Researcher: A phenylalanine stands among leucines and other aliphatic residues on the target, the putative transcriptional activator ActI from Gammaproteobacteria. An 83-residue helical minibinder is modelled against that patch.

The target sequence is: MKRLPPLPALHTFLITAQCCNFTRAGEQLHITQGAVSRQIAGLEEHLGYALFHRQARGLSLTEQGQALYPRIEQVFDLIGEGSSTPASAARRCKSKPRPACCAGCCPN

The starting binder is: SIMDRIINAAKLIKKANLSSEEARELFEILLIIIIAYDPGDKELTKKYGQKLFDIAEKNKGKFSEEDIKKLEQIRKDFEKELN

Folding the sequences together gives this model.
């Protein structure tokens, strides 16, 4: 891995993993689900590994996606801990009742 | 894990009220470390880990003694894990 992947694609990966749904992620990011899907595919091509298993009704993280997700989440939490609370920084990925694409979304 | 410690080090460094440029640099360095670590690219991980601690050195006067000790311990642990 010699070059940094597109940084917007990493943000898109984080949101998509939290939503477990391309359409919902696109709503949060203010882009289409097709754009979300293309950014994720581009990120996976850059990394050389798939991050999601694509299913007709939803998404699930691969093993590599599960390993990457908590680290990316922590990095974005770090920059989101600024003194101000801009509208886009108020991401609340609480536990969801759908155990779809993220191992960290287990029912609790 | 060592990545948890690196993220913790970045949190400590951010407490220094970094300039916008330094804060952006810290974020990018951290991402590169995380992306490089999983494939096992120790050379890149080590190089960017050093860059992270260089930011800490530049801002050393802004940290408490406790935070400096924590940063030094994390640096030692990081270097040990990669060697």

How do they meet?

Modeller: Every structure and binding effect here is inferred by computation, not observed. The binder's second helix lays F27, L30, L31, I32, I34 and I35 across the patch, with F27 against that phenylalanine, target F76. Its first helix runs along target R71, Q74 and L78. Replacements are always in the binder, and each variant is compared with the template, the best design so far.

Researcher: What does E28D do?

Modeller: The ranking is essentially unchanged, so the template stays. In the second helix, E28 only grazes target L7, while the shorter aspartate rests against it, as binder L31 now does too. The closer fit brings no evident advantage.

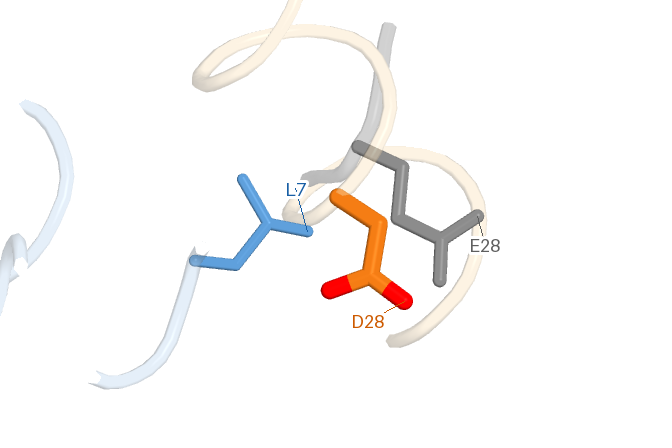
E28D beside target L7, with the old side chain gray, the new one orange and target residues blue. These views use one predicted model apiece and draw its polar contacts as dashes; the text follows the consensus of the predictions, so the two can differ.

Researcher: And I34Y, further along that helix?

Modeller: It ranks lower. I34 lies against target R71, and the tyrosine variant has no reliable placement. A large ring may be hard to fit there, though that is only an inference.

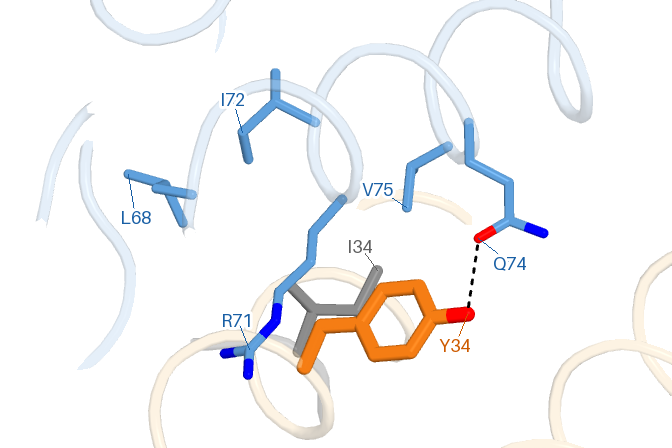
I34Y with target L68, R71, I72, Q74 and V75.

Researcher: How does E28A/L30I/P39A fare?

Modeller: The calculation disfavors it. In the template, L30 sits on target V75, E28 skims target L7, and P39 has no lasting contact. The variant's position is too uncertain to single out any replacement.

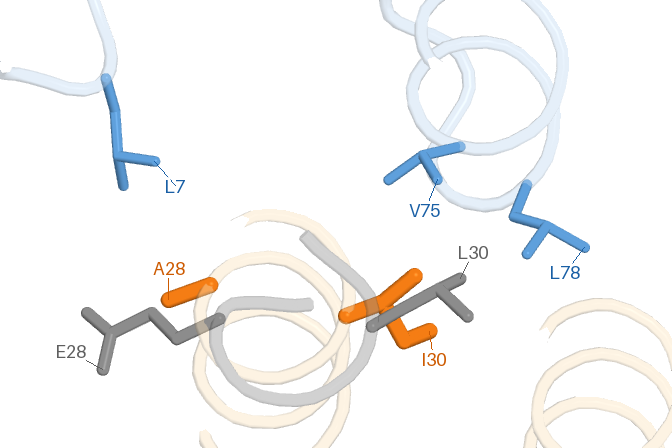
L30I and E28A with target L7, V75 and L78.

Researcher: What about F27Y/E28L?

Modeller: Predicted affinity is lower. L28 settles against target L7, but Y27 keeps only target V75 and I79, giving up the contact with F76. A hydroxyl may suit this nonpolar spot poorly, although the two replacements cannot be separated.

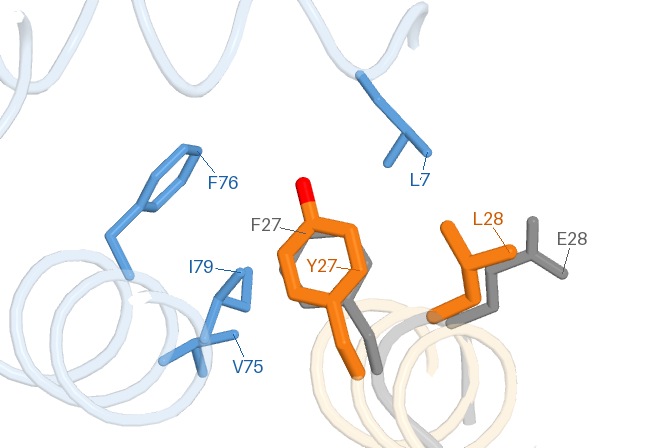
F27Y and E28L with target L7, V75, F76 and I79.

Researcher: Where does K11F/L30F rank?

Modeller: Far lower. K11, in the first helix, leans on target L78, and L30 on target V75. With two rigid rings in their place, the complex cannot be modelled with confidence. Crowding is plausible but not shown.

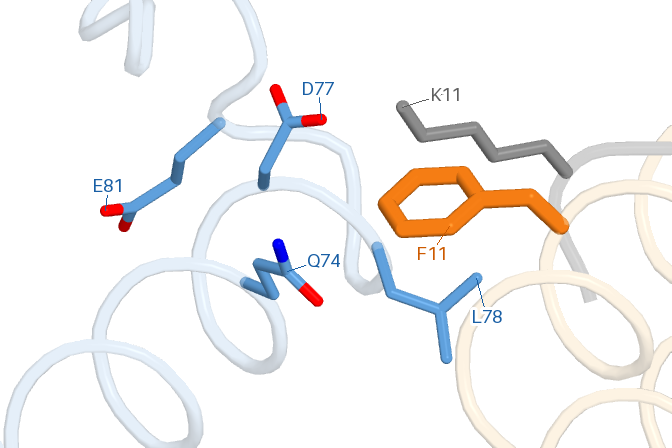
K11F with target Q74, D77, L78 and E81.

Researcher: And K11Q/E28K/P39D?

Modeller: It is predicted to impair binding. It changes the charge at the lysine on target L78, the glutamate near target L7 and the proline with no steady partner. No dependable arrangement emerges, leaving the cause open.

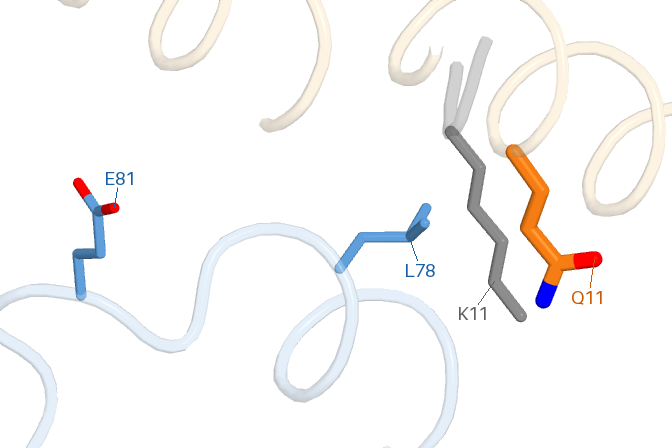
K11Q with target L78 and E81.

Researcher: What happens with K11R alone?

Modeller: It ranks about level, and the template keeps K11. Arginine preserves the contact with target L78 and adds a salt bridge to target E81. Such a pair may gain little if water competes for both charges.

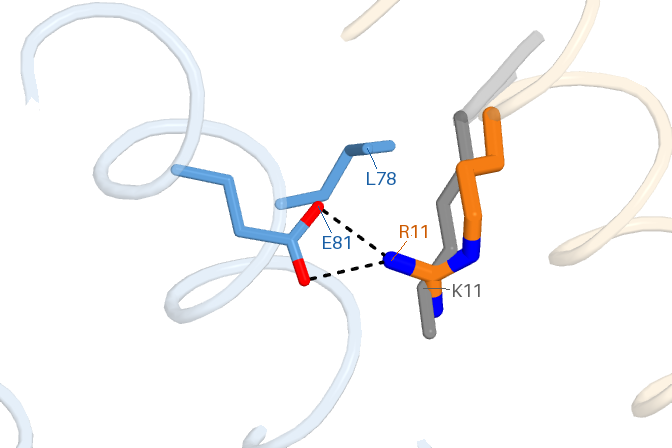
K11R with target L78 and E81.

Researcher: How about D4T/I7S/L44W?

Modeller: This variant is disfavored. In the template, binder I7 rests on target Q74, D4 brushes that same residue, and L44, in the third helix, just reaches target M1. Serine offers less packing surface and tryptophan needs more room, but the new geometry is too doubtful to confirm either explanation.

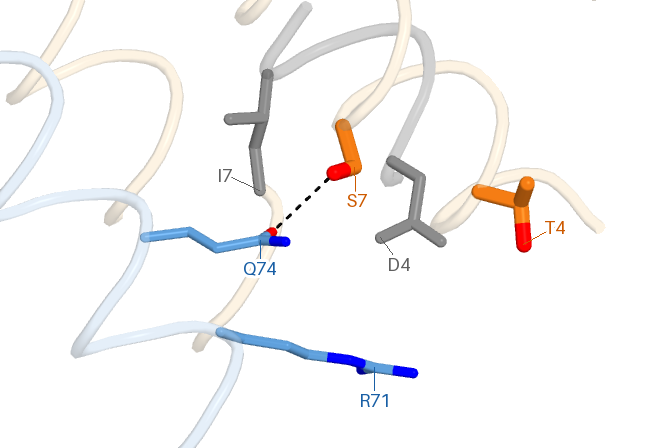
I7S and D4T with target R71 and Q74.

Researcher: What comes of K14G/E28R?

Modeller: It ranks lower. K14 lies against target L78 and hydrogen-bonds to its backbone, whereas glycine makes no lasting contact. R28 merely skims target L4. Losing the lysine's hold is a reasonable suspect, as is glycine's tendency to loosen a helix, but neither replacement is isolated.

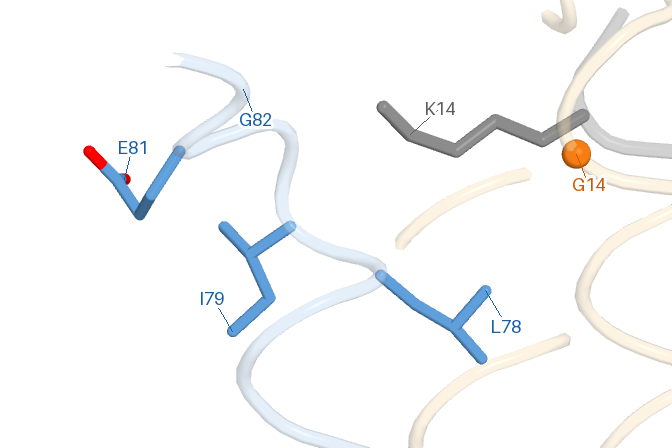
K14G with target L78, I79, E81 and G82.

Researcher: And D38E/P39I, at the end of the second helix?

Modeller: Predicted affinity is higher, and this becomes the template. D38 hardly reaches target A67, but the longer glutamate lies against target Y49 and hydrogen-bonds to it. I39 puts a nonpolar side chain on target L47, where proline had no steady contact. The binder also shifts, bringing L31 onto target L7 and I35 onto target L68. The credit belongs to the pair.

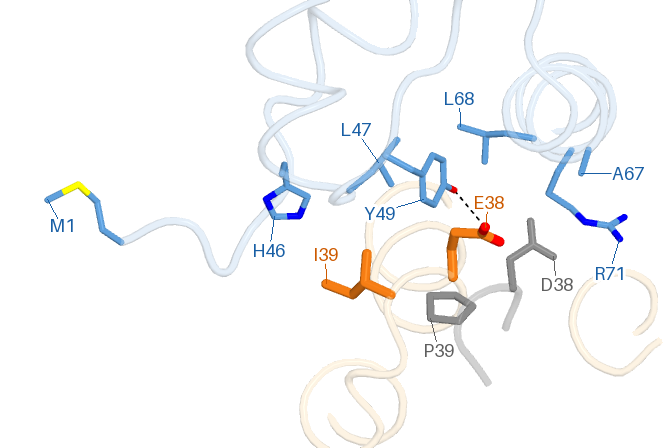
D38E and P39I with target H46, L47, Y49, A67 and L68.

Researcher: What does F27V do on that template?

Modeller: The calculation favors it, so it is carried forward. Valine keeps target V75 and I79 and, in this model, trades F76 for L78. Elsewhere, binder K11 hydrogen-bonds to target Q74, binder R24 pairs with target E81, and binder L31 reaches target I72, while binder I34 leaves target R71. The smaller side chain probably lets the helices seat better.

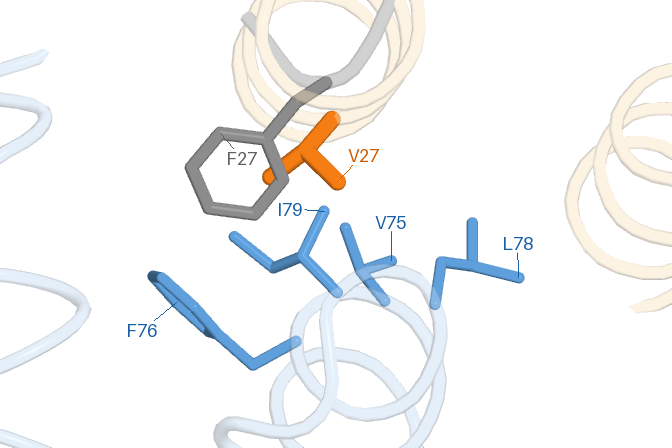
F27V with target V75, F76, L78 and I79.

Researcher: And L71I, in the binder's fourth helix?

Modeller: Predicted affinity hardly moves, and the leucine stays. Neither side chain has a steady contact with the target. Binder D41, E43 and L44 all let go of target R3, which suggests those contacts count for little.

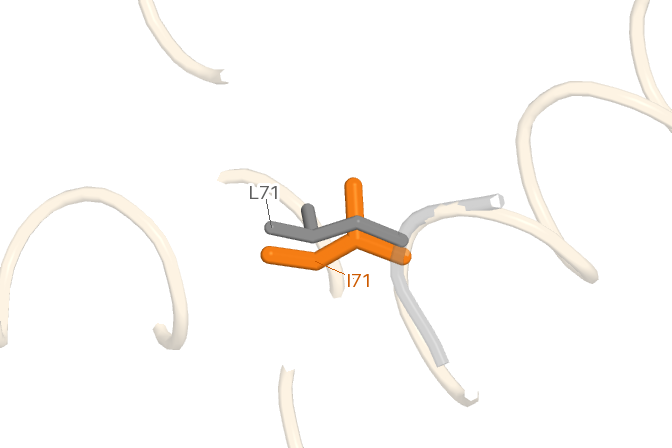
L71I, with no target residue near enough to draw.

Researcher: How does E28D/L30I/L44M compare?

Modeller: It is predicted to improve binding, and all three replacements enter the template. Their partners stay the same: target L7 for D28, V75 for I30, and R3 and L4 for M44. Binder D41 loses its salt bridge to target R3. Flexible methionine may fit that loop better, but the contacts do not explain the gain. E28D was neutral on the starting design, and L30I was part of a disfavored variant, so context may matter.

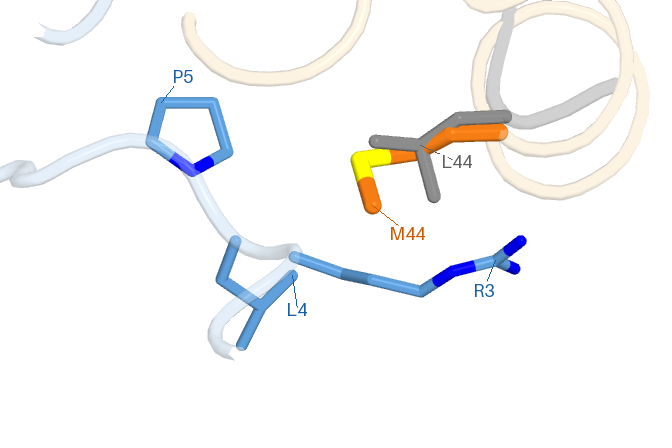
L44M with target R3, L4 and P5.

Researcher: What about I32L?

Modeller: It ranks far lower. I32 covers target P5 and L7, whereas leucine touches L4 and L7. Binder E38 gains a salt bridge to target R71 but stops packing on Y49, binder I35 loses target L47, and binder M44 loses target L4. Moving the side chain's branch outward by one carbon seems to unsettle the neighboring packing.

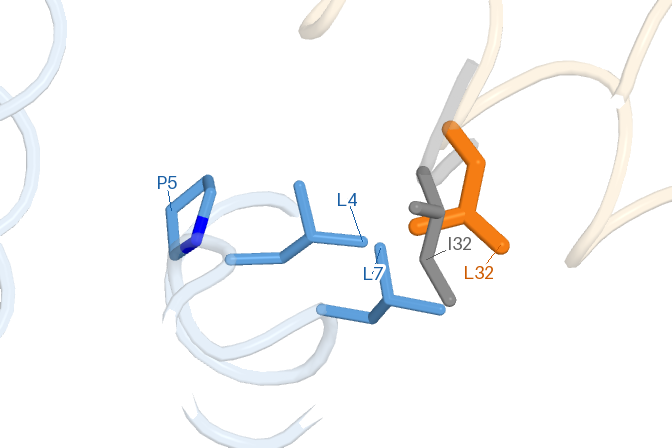
I32L with target L4, P5 and L7.

Researcher: And D28Q/I39Q/E43D?

Modeller: The calculation strongly disfavors it. Q28 leaves target L7 and only brushes L4. Q39 exchanges packing on target H46 and L47 for a hydrogen bond to the L47 backbone. Binder position 43 has no steady partner either way. The binder shifts, gaining contacts with target L4 and R71, but its I7, K11 and R24 lose target V75, Q74 and E81 respectively. A polar residue at 39 may be a poor trade, though it does not come alone.

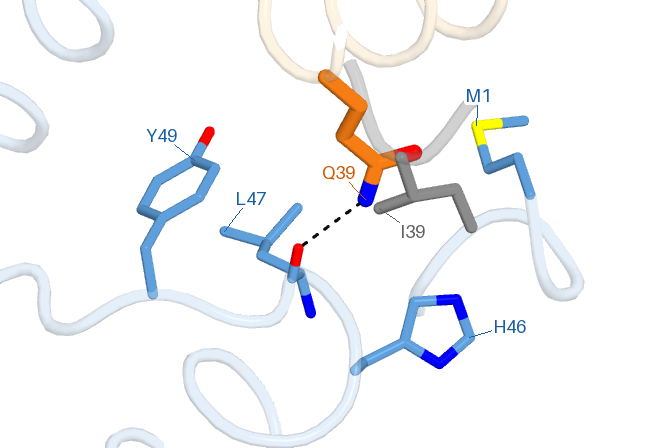
I39Q with target M1, H46, L47 and Y49.

Researcher: What is the outcome of I35L/E38A?

Modeller: Predicted affinity is much lower. L35 keeps target P5 and L10 but misses L47, and alanine cannot make glutamate's hydrogen bond to target Y49. Binder D4, V27 and I32 also lose target R71, L78 and P5 respectively. New packing by binder K11 and I34 apparently does not compensate.

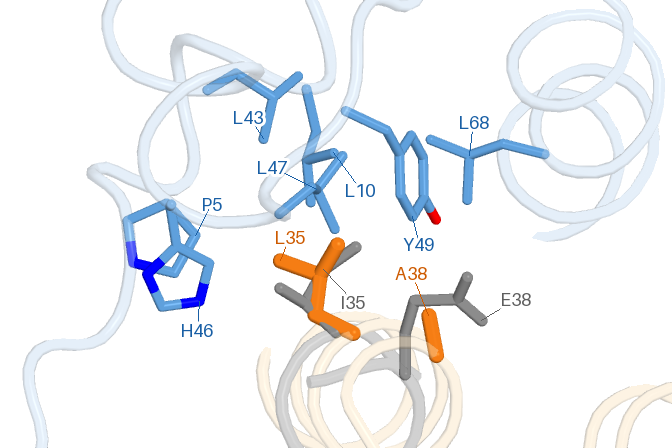
I35L and E38A with target P5, L10, L47 and Y49.

Researcher: And I35L by itself?

Modeller: It ranks lower. Leucine again keeps target P5 and L10 and misses L47, this time touching target L43. Isoleucine's shape appears to suit this spot better. The larger drop with E38A included suggests that the glutamate contributes too.

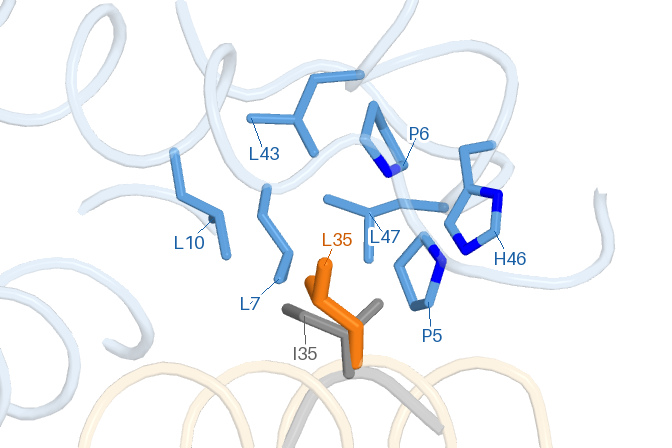
I35L with target P5, L7, L10, L43 and L47.

Researcher: How does R24L/M44A fare?

Modeller: It is predicted to impair binding severely. L24, in the second helix, packs on target I79 but forfeits arginine's salt bridge to target E81. A44 no longer holds target R3 and L4. Binder I7 and V27 also lose target V75 and L78 respectively. Both ends of the interface give up contacts, so the blame cannot be divided.

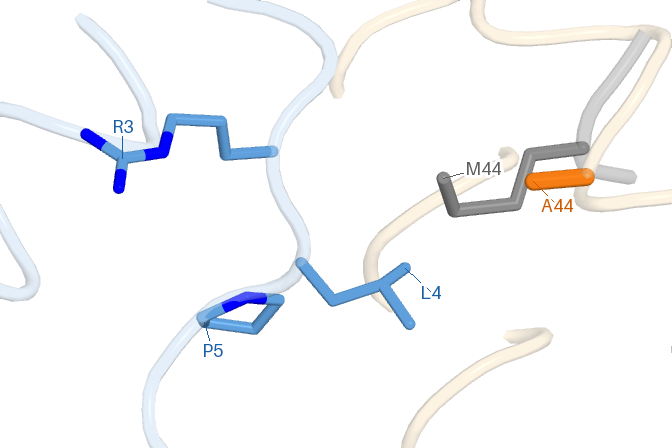
M44A with target R3, L4 and P5.

Researcher: Which design is best overall?

Modeller: The one carrying F27V/E28D/L30I/D38E/P39I/L44M. It ranks far higher than the start, and its interface is predicted with confidence.

Its sequence is: SIMDRIINAAKLIKKANLSSEEARELVDIILIIIIAYEIGDKEMTKKYGQKLFDIAEKNKGKFSEEDIKKLEQIRKDFEKELN

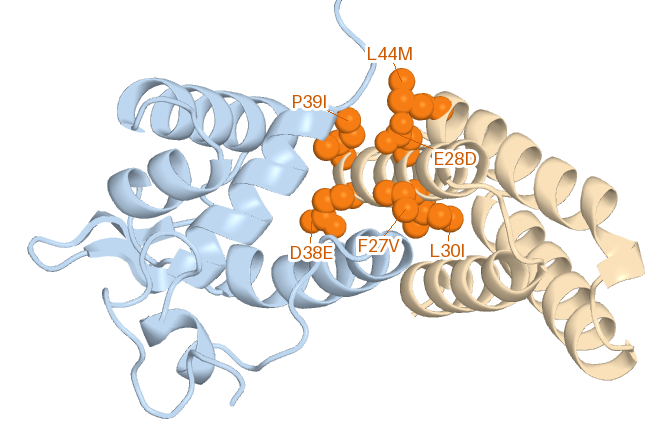
The final complex, with the target pale blue, the binder pale orange and side chains that differ from the start as orange spheres.

Researcher: What does this target want from a binder?

Modeller: The predictions favor a helix of closely fitted aliphatic side chains. Binder V27 meets target V75, F76, L78 and I79 in the final model, with I30 alongside. Binder L31 bridges target L7, L10, I72, V75 and F76. Binder I32 and I35 cover target P5 and the nearby leucines, and binder I39 extends the packing to target H46 and L47. The clearest evidence is for valine over phenylalanine at 27, and isoleucine over leucine at 32 and 35.

Around that core, the favored design has long polar side chains: binder E38 to target Y49, R24 to target E81, K11 to target Q74 and K14 to the target L78 backbone. Binder D4 pairs with target R71, and binder M44 covers target R3 and L4. Support for these comes mostly from contacts and combined replacements.

The calculation disfavors tyrosine at binder position 34, along with combinations that put rings at 11 and 30, strip the side chains at 14, 38 or 44, or make 39 polar. An extra salt bridge alone need not raise predicted affinity, and even an exchange of isoleucine for leucine can lower it sharply.